Scientist: What is the target, and where does the nanobody sit on it?

Colleague: It is 4a-hydroxytetrahydrobiopterin dehydratase from Gammaproteobacteria. The site spans several strands, neighbouring loops and one helix residue. All structures here are modelled, and every effect on binding is a computed judgement of the interface, not a measurement.

Scientist: The target sequence is: MSENNNGDDICSETEIDKYLEKHLTYWVNEGFSICRKYKTSGWQSTLMAVNAVAYLAETCWHHPDLEISYDLVSVRFTNHDAGGVTKKDLEMATRVDQLLSWTPGGDHDSVLVDPPNNIIINR

The starting nanobody is: EVQLVESGGGLVQPGGSLRLSCAASGSISDILNMAWYRQAPGKGRELVAGINDYGYIRYADSVKGRFTISRDNAKNTLYLQMNSLRPEDTAVYYCAFLARLRGSSVRDTYWGQGTLVTVSS

In silico complex, binder last:
């Protein structure tokens, strides 16, 4: 089966589930979309996460649906024109996860340190 | 609170038909997706068919041409017409709505309790 180079083709349920299991373990397959809800330390952390995701989405020209409350950011990717989840959605979700999940304390090679108080994203 | 109630399951012979329905009660708004999932004993839950708020419809390959998903917008009710049933279709069938409760800023998936479909001689 030939691989399509266009990132706008709908991924099969098997492709999506396999990708999430391997790369995006906190993300949920919702049928027509994928989503992760990031718990934060409060309103300032929520707004910081939102702005970080917004910057990434604009840079990559592929935007999520965002929903927020005081300490929660819901990030949902779908391709509305294609009617489902595409490879672009999977890649954007991976980049959001890498952006929001990295901490200095989790990187043994880093000379940077975790903040003195609460973390921004709670796992 | 939201409550999803499935009905229409039962015992049927191979080649037979069943029609499942799922009605939502409670303060639901902004439904994005409605879908049927099934879970056979010892297996994971799998998507059977879904319909989103844009009208896109998806079917699992194993049911294409035999099952038809539909909705009644006036009654917030989801249907699954199952024709040409096979023993491998035996499972507990669940409906799921991706929706917002009134007053909530985020959507979540709400699940029914399931209805058993058994296809056997």
């Amino acid at each position: 089966m030939s691989e399509n180079n266009n990132g706008d083709d709908i991924c099969s349920e098997t492709e999506i589930d396999k990708y999430l299991e391997k790369h995006l373990t906190y993300w949920v397959n919702e049928g027509f979309s994928i989503c992760r809800k990031y718990k934060t330390s409060g309103w300032q952390s929520t707004l910081m996460a939102v702005n970080a995701v917004a910057y990434l989405a604009e840079t990559c020209w592929h935007h999520p649906d965002l929903e927020i409350s005081y300490d929660l950011v819901s990030v949902r990717f779908t391709n509305h024109d294609a009617g489902g989840v595409t490879k672009k959605d999977l890649e954007m979700a991976t980049r959001v996860d890498q952006l929001l999940s990295w901490t200095p304390g989790g990187d043994h090679d880093s000379v940077l340190v975790d903040p003195p108080n609460n973390i921004i994203i709670n796992r | 609170e939201v409550q999803l109630v499935e009905s229409g399951g039962g015992l049927v012979q191979p080649g037979g038909s069943l029609r499942l329905s799922c009605a939502a009660s409670g303060s639901i708004s902004d439904i994005l997706n409605m879908a049927w999932y099934r879970q056979a004993p010892g297996k994971g839950r799998e998507l059977v068919a879904g319909i989103n708020d844009y009208g896109y419809i998806r079917y699992a390959d194993s049911v294409k041409g035999r099952f038809t998903i539909s909705r009644d917008n006036a009654k917030n009710t989801l249907y699954l017409q199952m024709n040409s049933l096979r023993p491998e279709d035996t499972a507990v069938y669940y409906c799921a709505f991706l929706a917002r409760l009134r007053g909530s800023s985020v959507r979540d998936t709400y699940w029914g309790q399931g209805t058993l479909v058994t296809v056997s001689s």

What does Asp108Lys in the binder's CDR3 do?

Colleague: It is expected to reduce affinity sharply. Asp108 forms a salt bridge with target Lys37, and the variant cannot be placed reliably. Repulsion between the lysines is a likely cause.

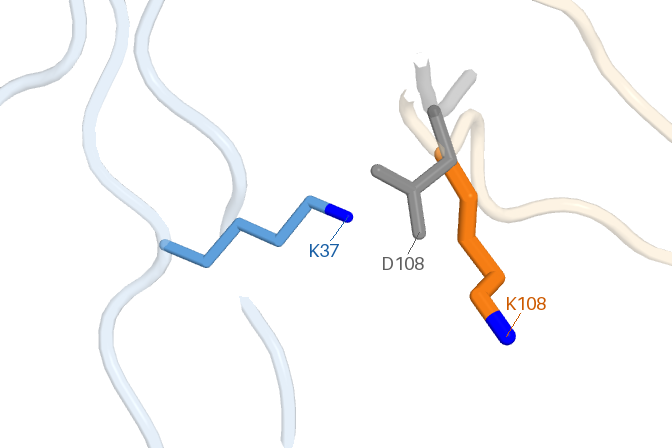
Asp108Lys beside target Lys37, with the old side chain gray, the new one orange and target residues blue. In every panel, a dashed line is a polar contact in that particular model; the text counts only contacts that most of the models share.

Scientist: And Asp108Arg?

Colleague: That too is a large predicted loss, with no dependable binding pose. Arginine also puts a positive charge where an acid pairs with target Lys37.

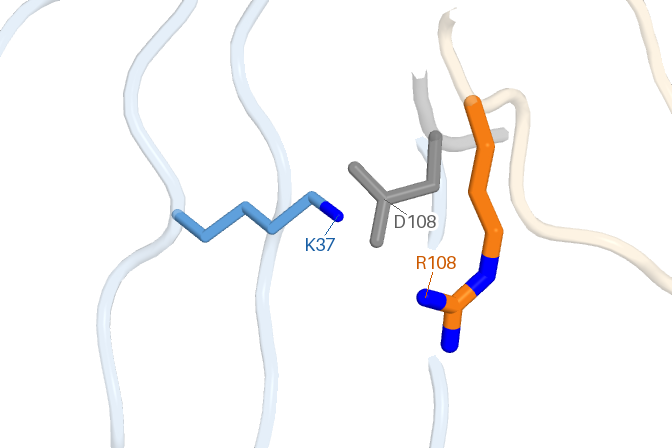
Asp108Arg beside target Lys37.

Scientist: What about Ile51Leu in CDR2 with Ser105Glu in CDR3?

Colleague: The pair is predicted to be deleterious. Either residue at 51 only grazes target Phe32. Ser105 hydrogen-bonds to the backbone of target Ile68, whereas glutamate rests against target Ser69. Losing that bond may be the cost, though neither mutation is isolated.

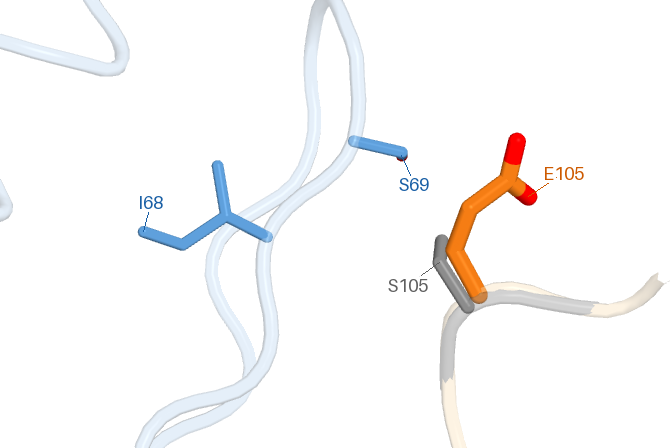
Ser105Glu with target Ile68 and Ser69.

Scientist: How do Gly50Arg in CDR2 and Leu98Ile in CDR3 fare?

Colleague: They are predicted to be very damaging. In the reference, Gly50 lies at the edge of target Phe32 and Leu98 against target Glu30, but the variant has no trustworthy pose. Arginine's bulk or isoleucine's branching near the backbone could each spoil the fit.

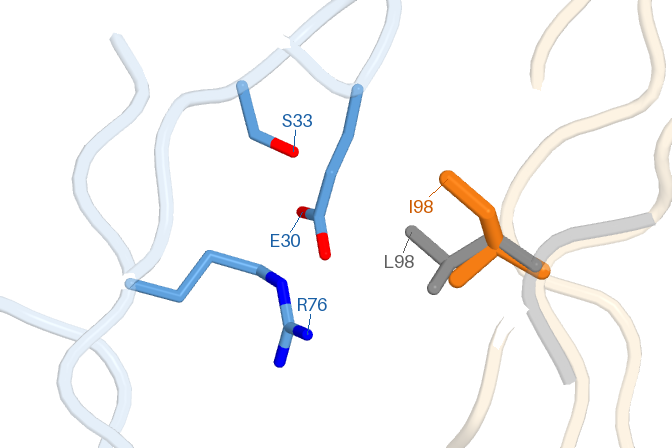
Leu98Ile laid onto the reference pose, with target Glu30, Ser33 and Arg76.

Scientist: And Leu32Phe in CDR1?

Colleague: It is predicted to be neutral, so the reference stays. Leucine only brushes target Arg76, and phenylalanine finds no lasting contact. Binder Arg107 now leans on Arg76, without evident benefit.

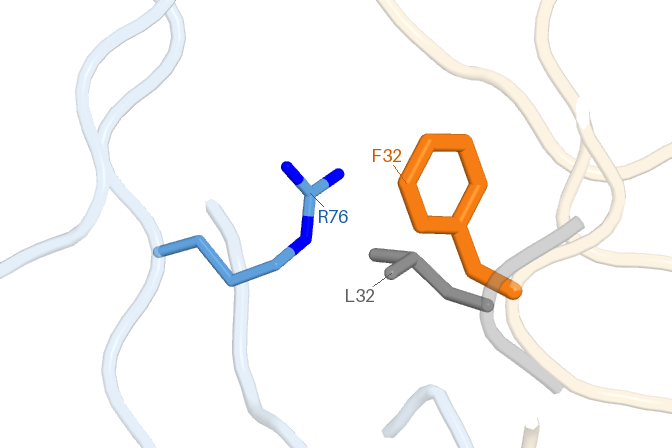
Leu32Phe near target Arg76.

Scientist: What does Arg107Tyr in CDR3 do?

Colleague: It is expected to enhance affinity, and this variant becomes the reference. Arg107 forms a salt bridge with target Glu67 but sits near the positive target Arg76. Tyrosine lies against both and keeps the backbone hydrogen bond to target Lys37, though not the one to Glu67. Binder Leu32 settles against Arg76, while binder Arg100 loses its bridge to Glu67. Less repulsion and better packing plausibly outweigh the lost bonds.

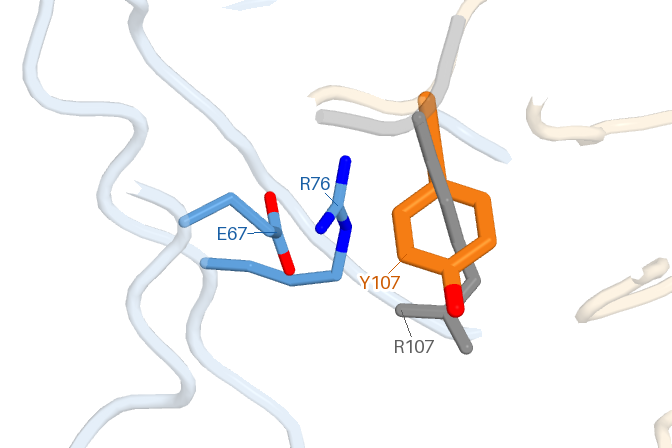
Arg107Tyr with target Glu67 and Arg76.

Scientist: What about Leu98Phe?

Colleague: The predicted loss is large. Leucine fits against target Glu30, but with phenylalanine the binder's placement is uncertain. The ring may be too big.

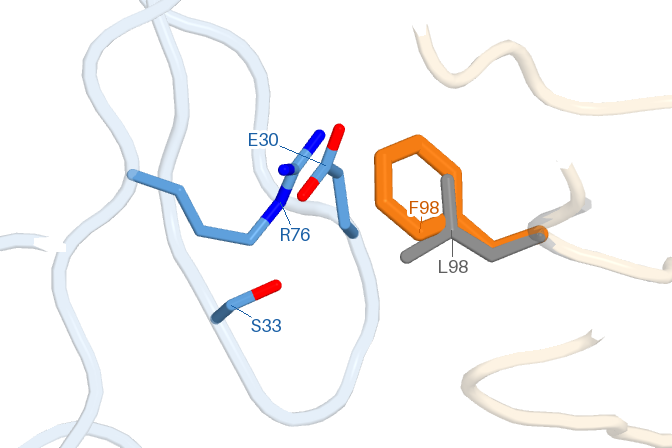
Leu98Phe laid onto the reference pose, with target Glu30, Ser33 and Arg76.

Scientist: And Asn33Ser in CDR1 with Tyr54Arg in CDR2?

Colleague: Together they are predicted to be advantageous, and both carry forward. Binder Ser33 gives up asparagine's hydrogen bond to the target Glu30 backbone but still touches target Phe32. Arg54 keeps tyrosine's contact with target His80, adding a hydrogen bond to its backbone and a salt bridge with target Asp81. That charge pairing is an appealing explanation, but serine may contribute.

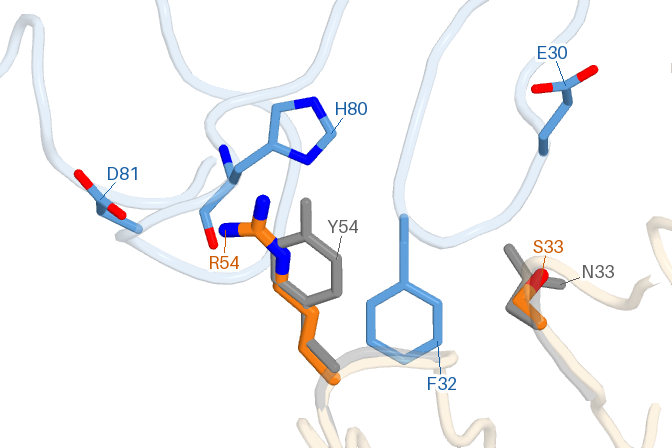
Asn33Ser and Tyr54Arg with target Glu30, Phe32, His80 and Asp81.

Scientist: How does Leu98Phe fare on this reference?

Colleague: Again it is predicted to be strongly deleterious. Leucine's contact with target Glu30 gives way to an unresolved pose, suggesting a local problem of fit in both backgrounds.

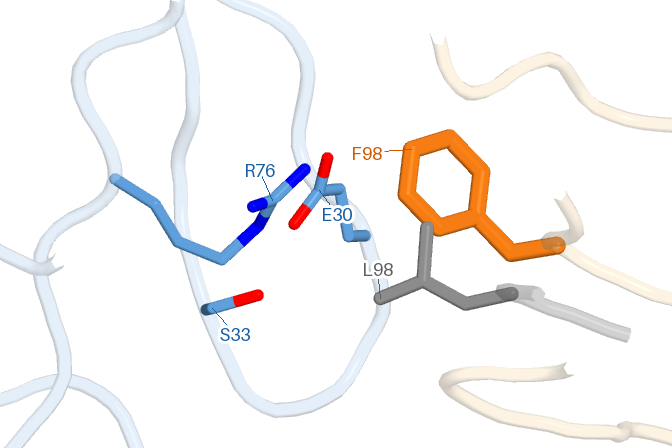
Leu98Phe with target Glu30, Ser33 and Arg76.

Scientist: What about Arg58Lys in CDR2 with Val106Ile in CDR3?

Colleague: This is a predicted gain and the new reference. Lysine preserves arginine's interactions with the target: a salt bridge to Glu13, a hydrogen bond to the Gly31 backbone and contact with Phe32. The larger Ile106 keeps valine's contacts with target Lys37, Glu67 and Leu72 and also reaches Ile68. Binder Tyr107 regains the backbone bond to Glu67 but leaves target Arg76. Fuller packing against the strands may help, though the mutations cannot be credited separately.

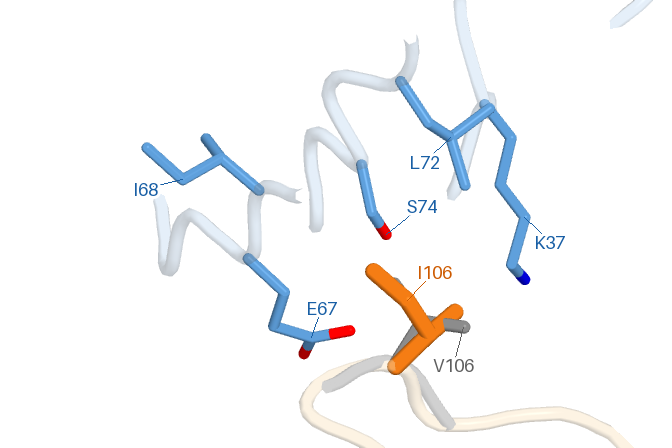
Val106Ile with target Lys37, Glu67, Ile68, Leu72 and Ser74.

Scientist: And Ser33Gly with Arg54Tyr?

Colleague: They are expected to reduce affinity greatly. Glycine loses serine's contact with target Phe32. Tyrosine forfeits the salt bridge with target Asp81 and hardly reaches His80, and binder Leu32 slips off target Arg76. Either mutation could be responsible.

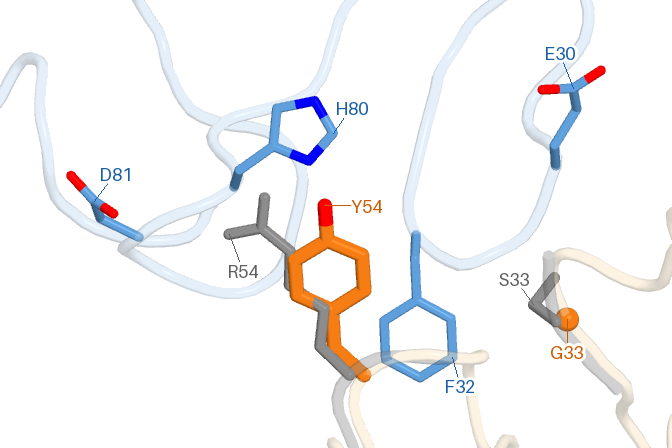
Arg54Tyr and Ser33Gly with target Glu30, Phe32, His80 and Asp81.

Scientist: What do Gly50Ser and Asp108Asn do?

Colleague: They are predicted to be severely damaging, and no reliable pose emerges. Asparagine resembles aspartate but lacks the charge that pairs with target Lys37. That fits a need for an acid at 108, although serine might also crowd target Phe32.

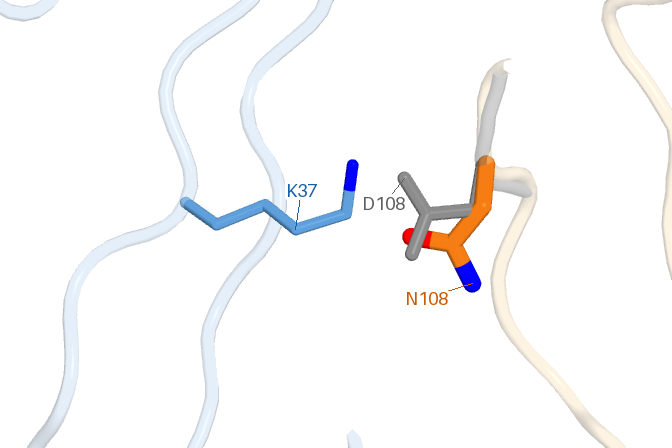
Asp108Asn laid onto the reference pose, with target Lys37.

Scientist: How about Tyr107Leu with Thr109Asp, both in CDR3?

Colleague: That is a large predicted loss. Leu107 keeps the backbone bonds and touches target Glu67 and Arg76. Binder Arg100 regains its bridge to Glu67, while binder Leu32 leaves Arg76. Thr109 only skims target Glu30, and aspartate puts a like charge beside it. Repulsion there is a reasonable suspect, but losing the aromatic ring may matter too.

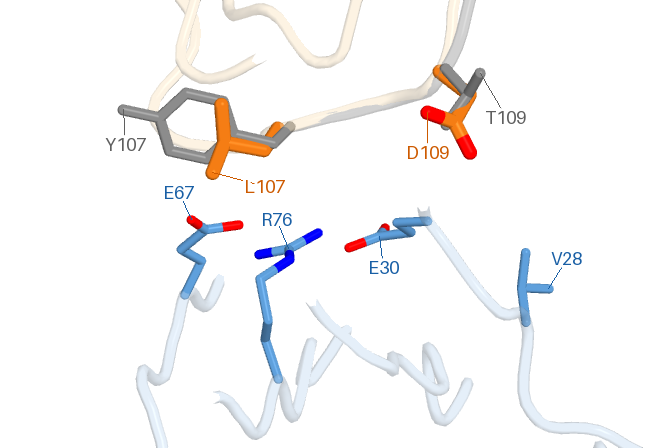
Tyr107Leu and Thr109Asp with target Val28, Glu30, Glu67 and Arg76.

Scientist: And Lys58Trp?

Colleague: It is predicted to be highly deleterious, leaving the pose uncertain. Tryptophan cannot replace lysine's salt bridge with target Glu13, and its bulk probably fits poorly beside target Gly31 and Phe32.

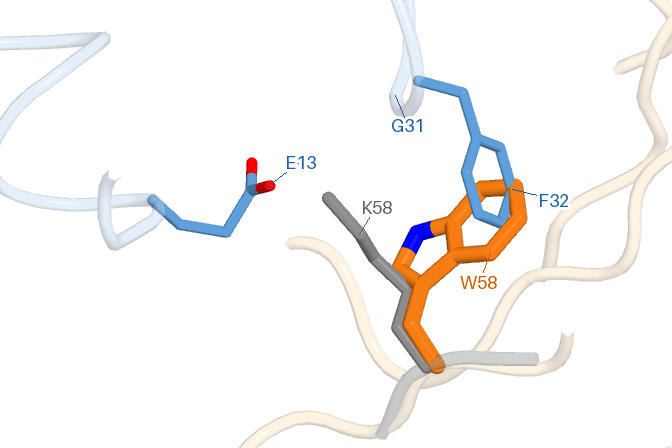
Lys58Trp laid onto the reference pose, with target Glu13, Gly31 and Phe32.

Scientist: What about Tyr56His in CDR2 with Tyr107Trp?

Colleague: The combination is expected to reduce affinity. Like tyrosine, His56 bonds to the target Asp81 backbone and lies against Ala82 and Gly83. Trp107 trades its backbone bond to target Glu67 for another hydrogen bond to that residue and touches target Arg76, which binder Leu32 leaves. These modest shifts do not clearly explain the result.

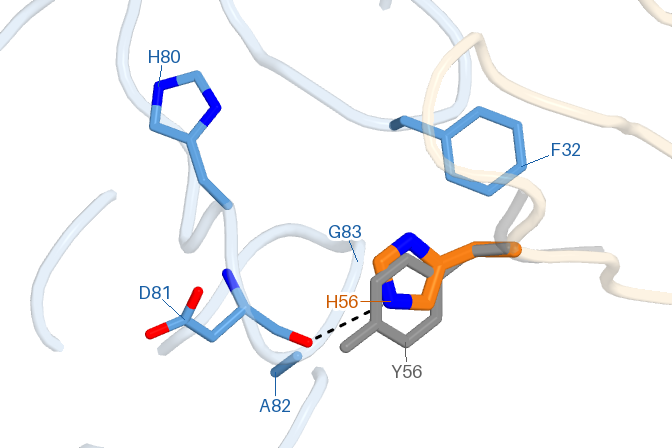
Tyr56His with target Phe32, His80, Asp81, Ala82 and Gly83.

Scientist: And Leu98Asp with Tyr107Asp?

Colleague: A steep loss is predicted, with no credible pose. Leu98 and Tyr107 rest against target Glu30 and Glu67 respectively, so aspartates probably replace packing with repulsion.

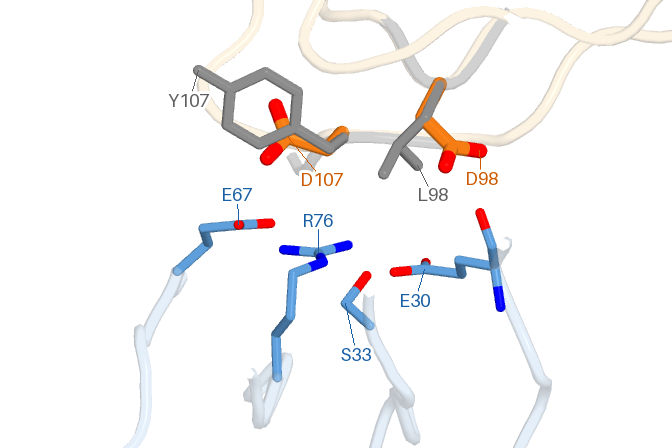
Tyr107Asp and Leu98Asp laid onto the reference pose, with target Glu30, Ser33, Glu67 and Arg76.

Scientist: What does Tyr56Ile do?

Colleague: It is predicted to be tolerated, with no real change, and is not carried forward. Isoleucine still touches target Gly83 but loses the Ala82 contact and the bond to the Asp81 backbone, so those appear dispensable.

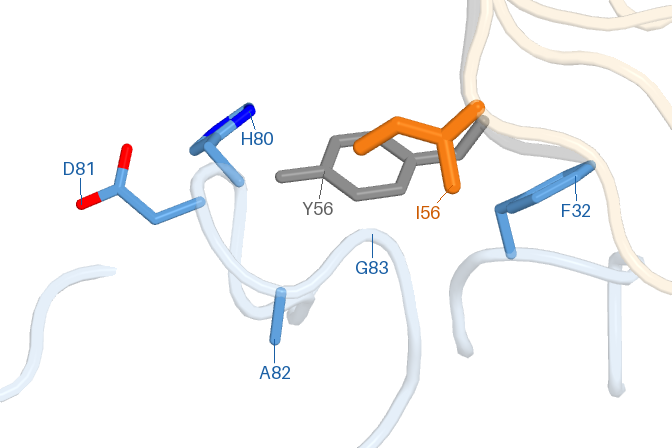
Tyr56Ile with target Phe32, His80, Asp81, Ala82 and Gly83.

Scientist: And Arg54Tyr with Tyr107Pro?

Colleague: This variant is predicted to be damaging. Tyr54 touches and hydrogen-bonds to target His80 but lacks the bridge to Asp81. Proline, having no backbone NH, loses the bond to target Glu67, though it keeps the one to Lys37 and contacts Glu67 and Arg76. Elsewhere in the binder, Arg100 bridges to target Glu67, Ile106 reaches target Ser74 and Leu32 leaves target Arg76. The additions apparently fail to offset the losses.

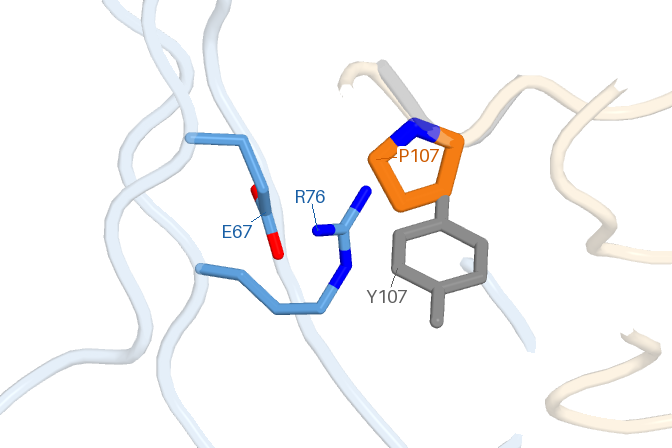
Tyr107Pro with target Glu67 and Arg76.

Scientist: Which design comes out best overall?

Colleague: The one carrying Asn33Ser, Tyr54Arg, Arg58Lys, Val106Ile and Arg107Tyr. It is a large predicted gain over the start, with a confidently modelled interface.

Its sequence is: EVQLVESGGGLVQPGGSLRLSCAASGSISDILSMAWYRQAPGKGRELVAGINDRGYIKYADSVKGRFTISRDNAKNTLYLQMNSLRPEDTAVYYCAFLARLRGSSIYDTYWGQGTLVTVSS

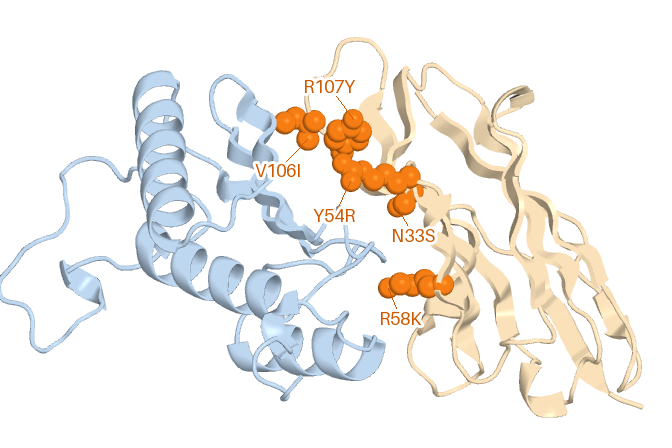
The whole final complex, with the target pale blue, the binder pale orange and side chains that differ from the start as orange spheres.

Scientist: So what does this target want from a binder?

Colleague: The predictions favor matched charges: an acid at binder position 108 for target Lys37, lysine or arginine at 58 for target Glu13, and probably arginine at 54 for target Asp81. Along the target's strands they favor tyrosine over arginine at 107, with hydrophobic Ile106 and hydrogen-bonding Ser105, though those two are only tested in pairs of mutations. Binder Leu98 suits the space by target Glu30, while binder Ser33 and Asn52 flank target Phe32. Binder positions 32 and 56 allow some variation.

They disfavor a positive charge at 108, phenylalanine at 98 and tryptophan at 58. Less certainly, they also argue against enlarging binder Gly50, or placing acids at 98, 107 or 109, next to the target's glutamates.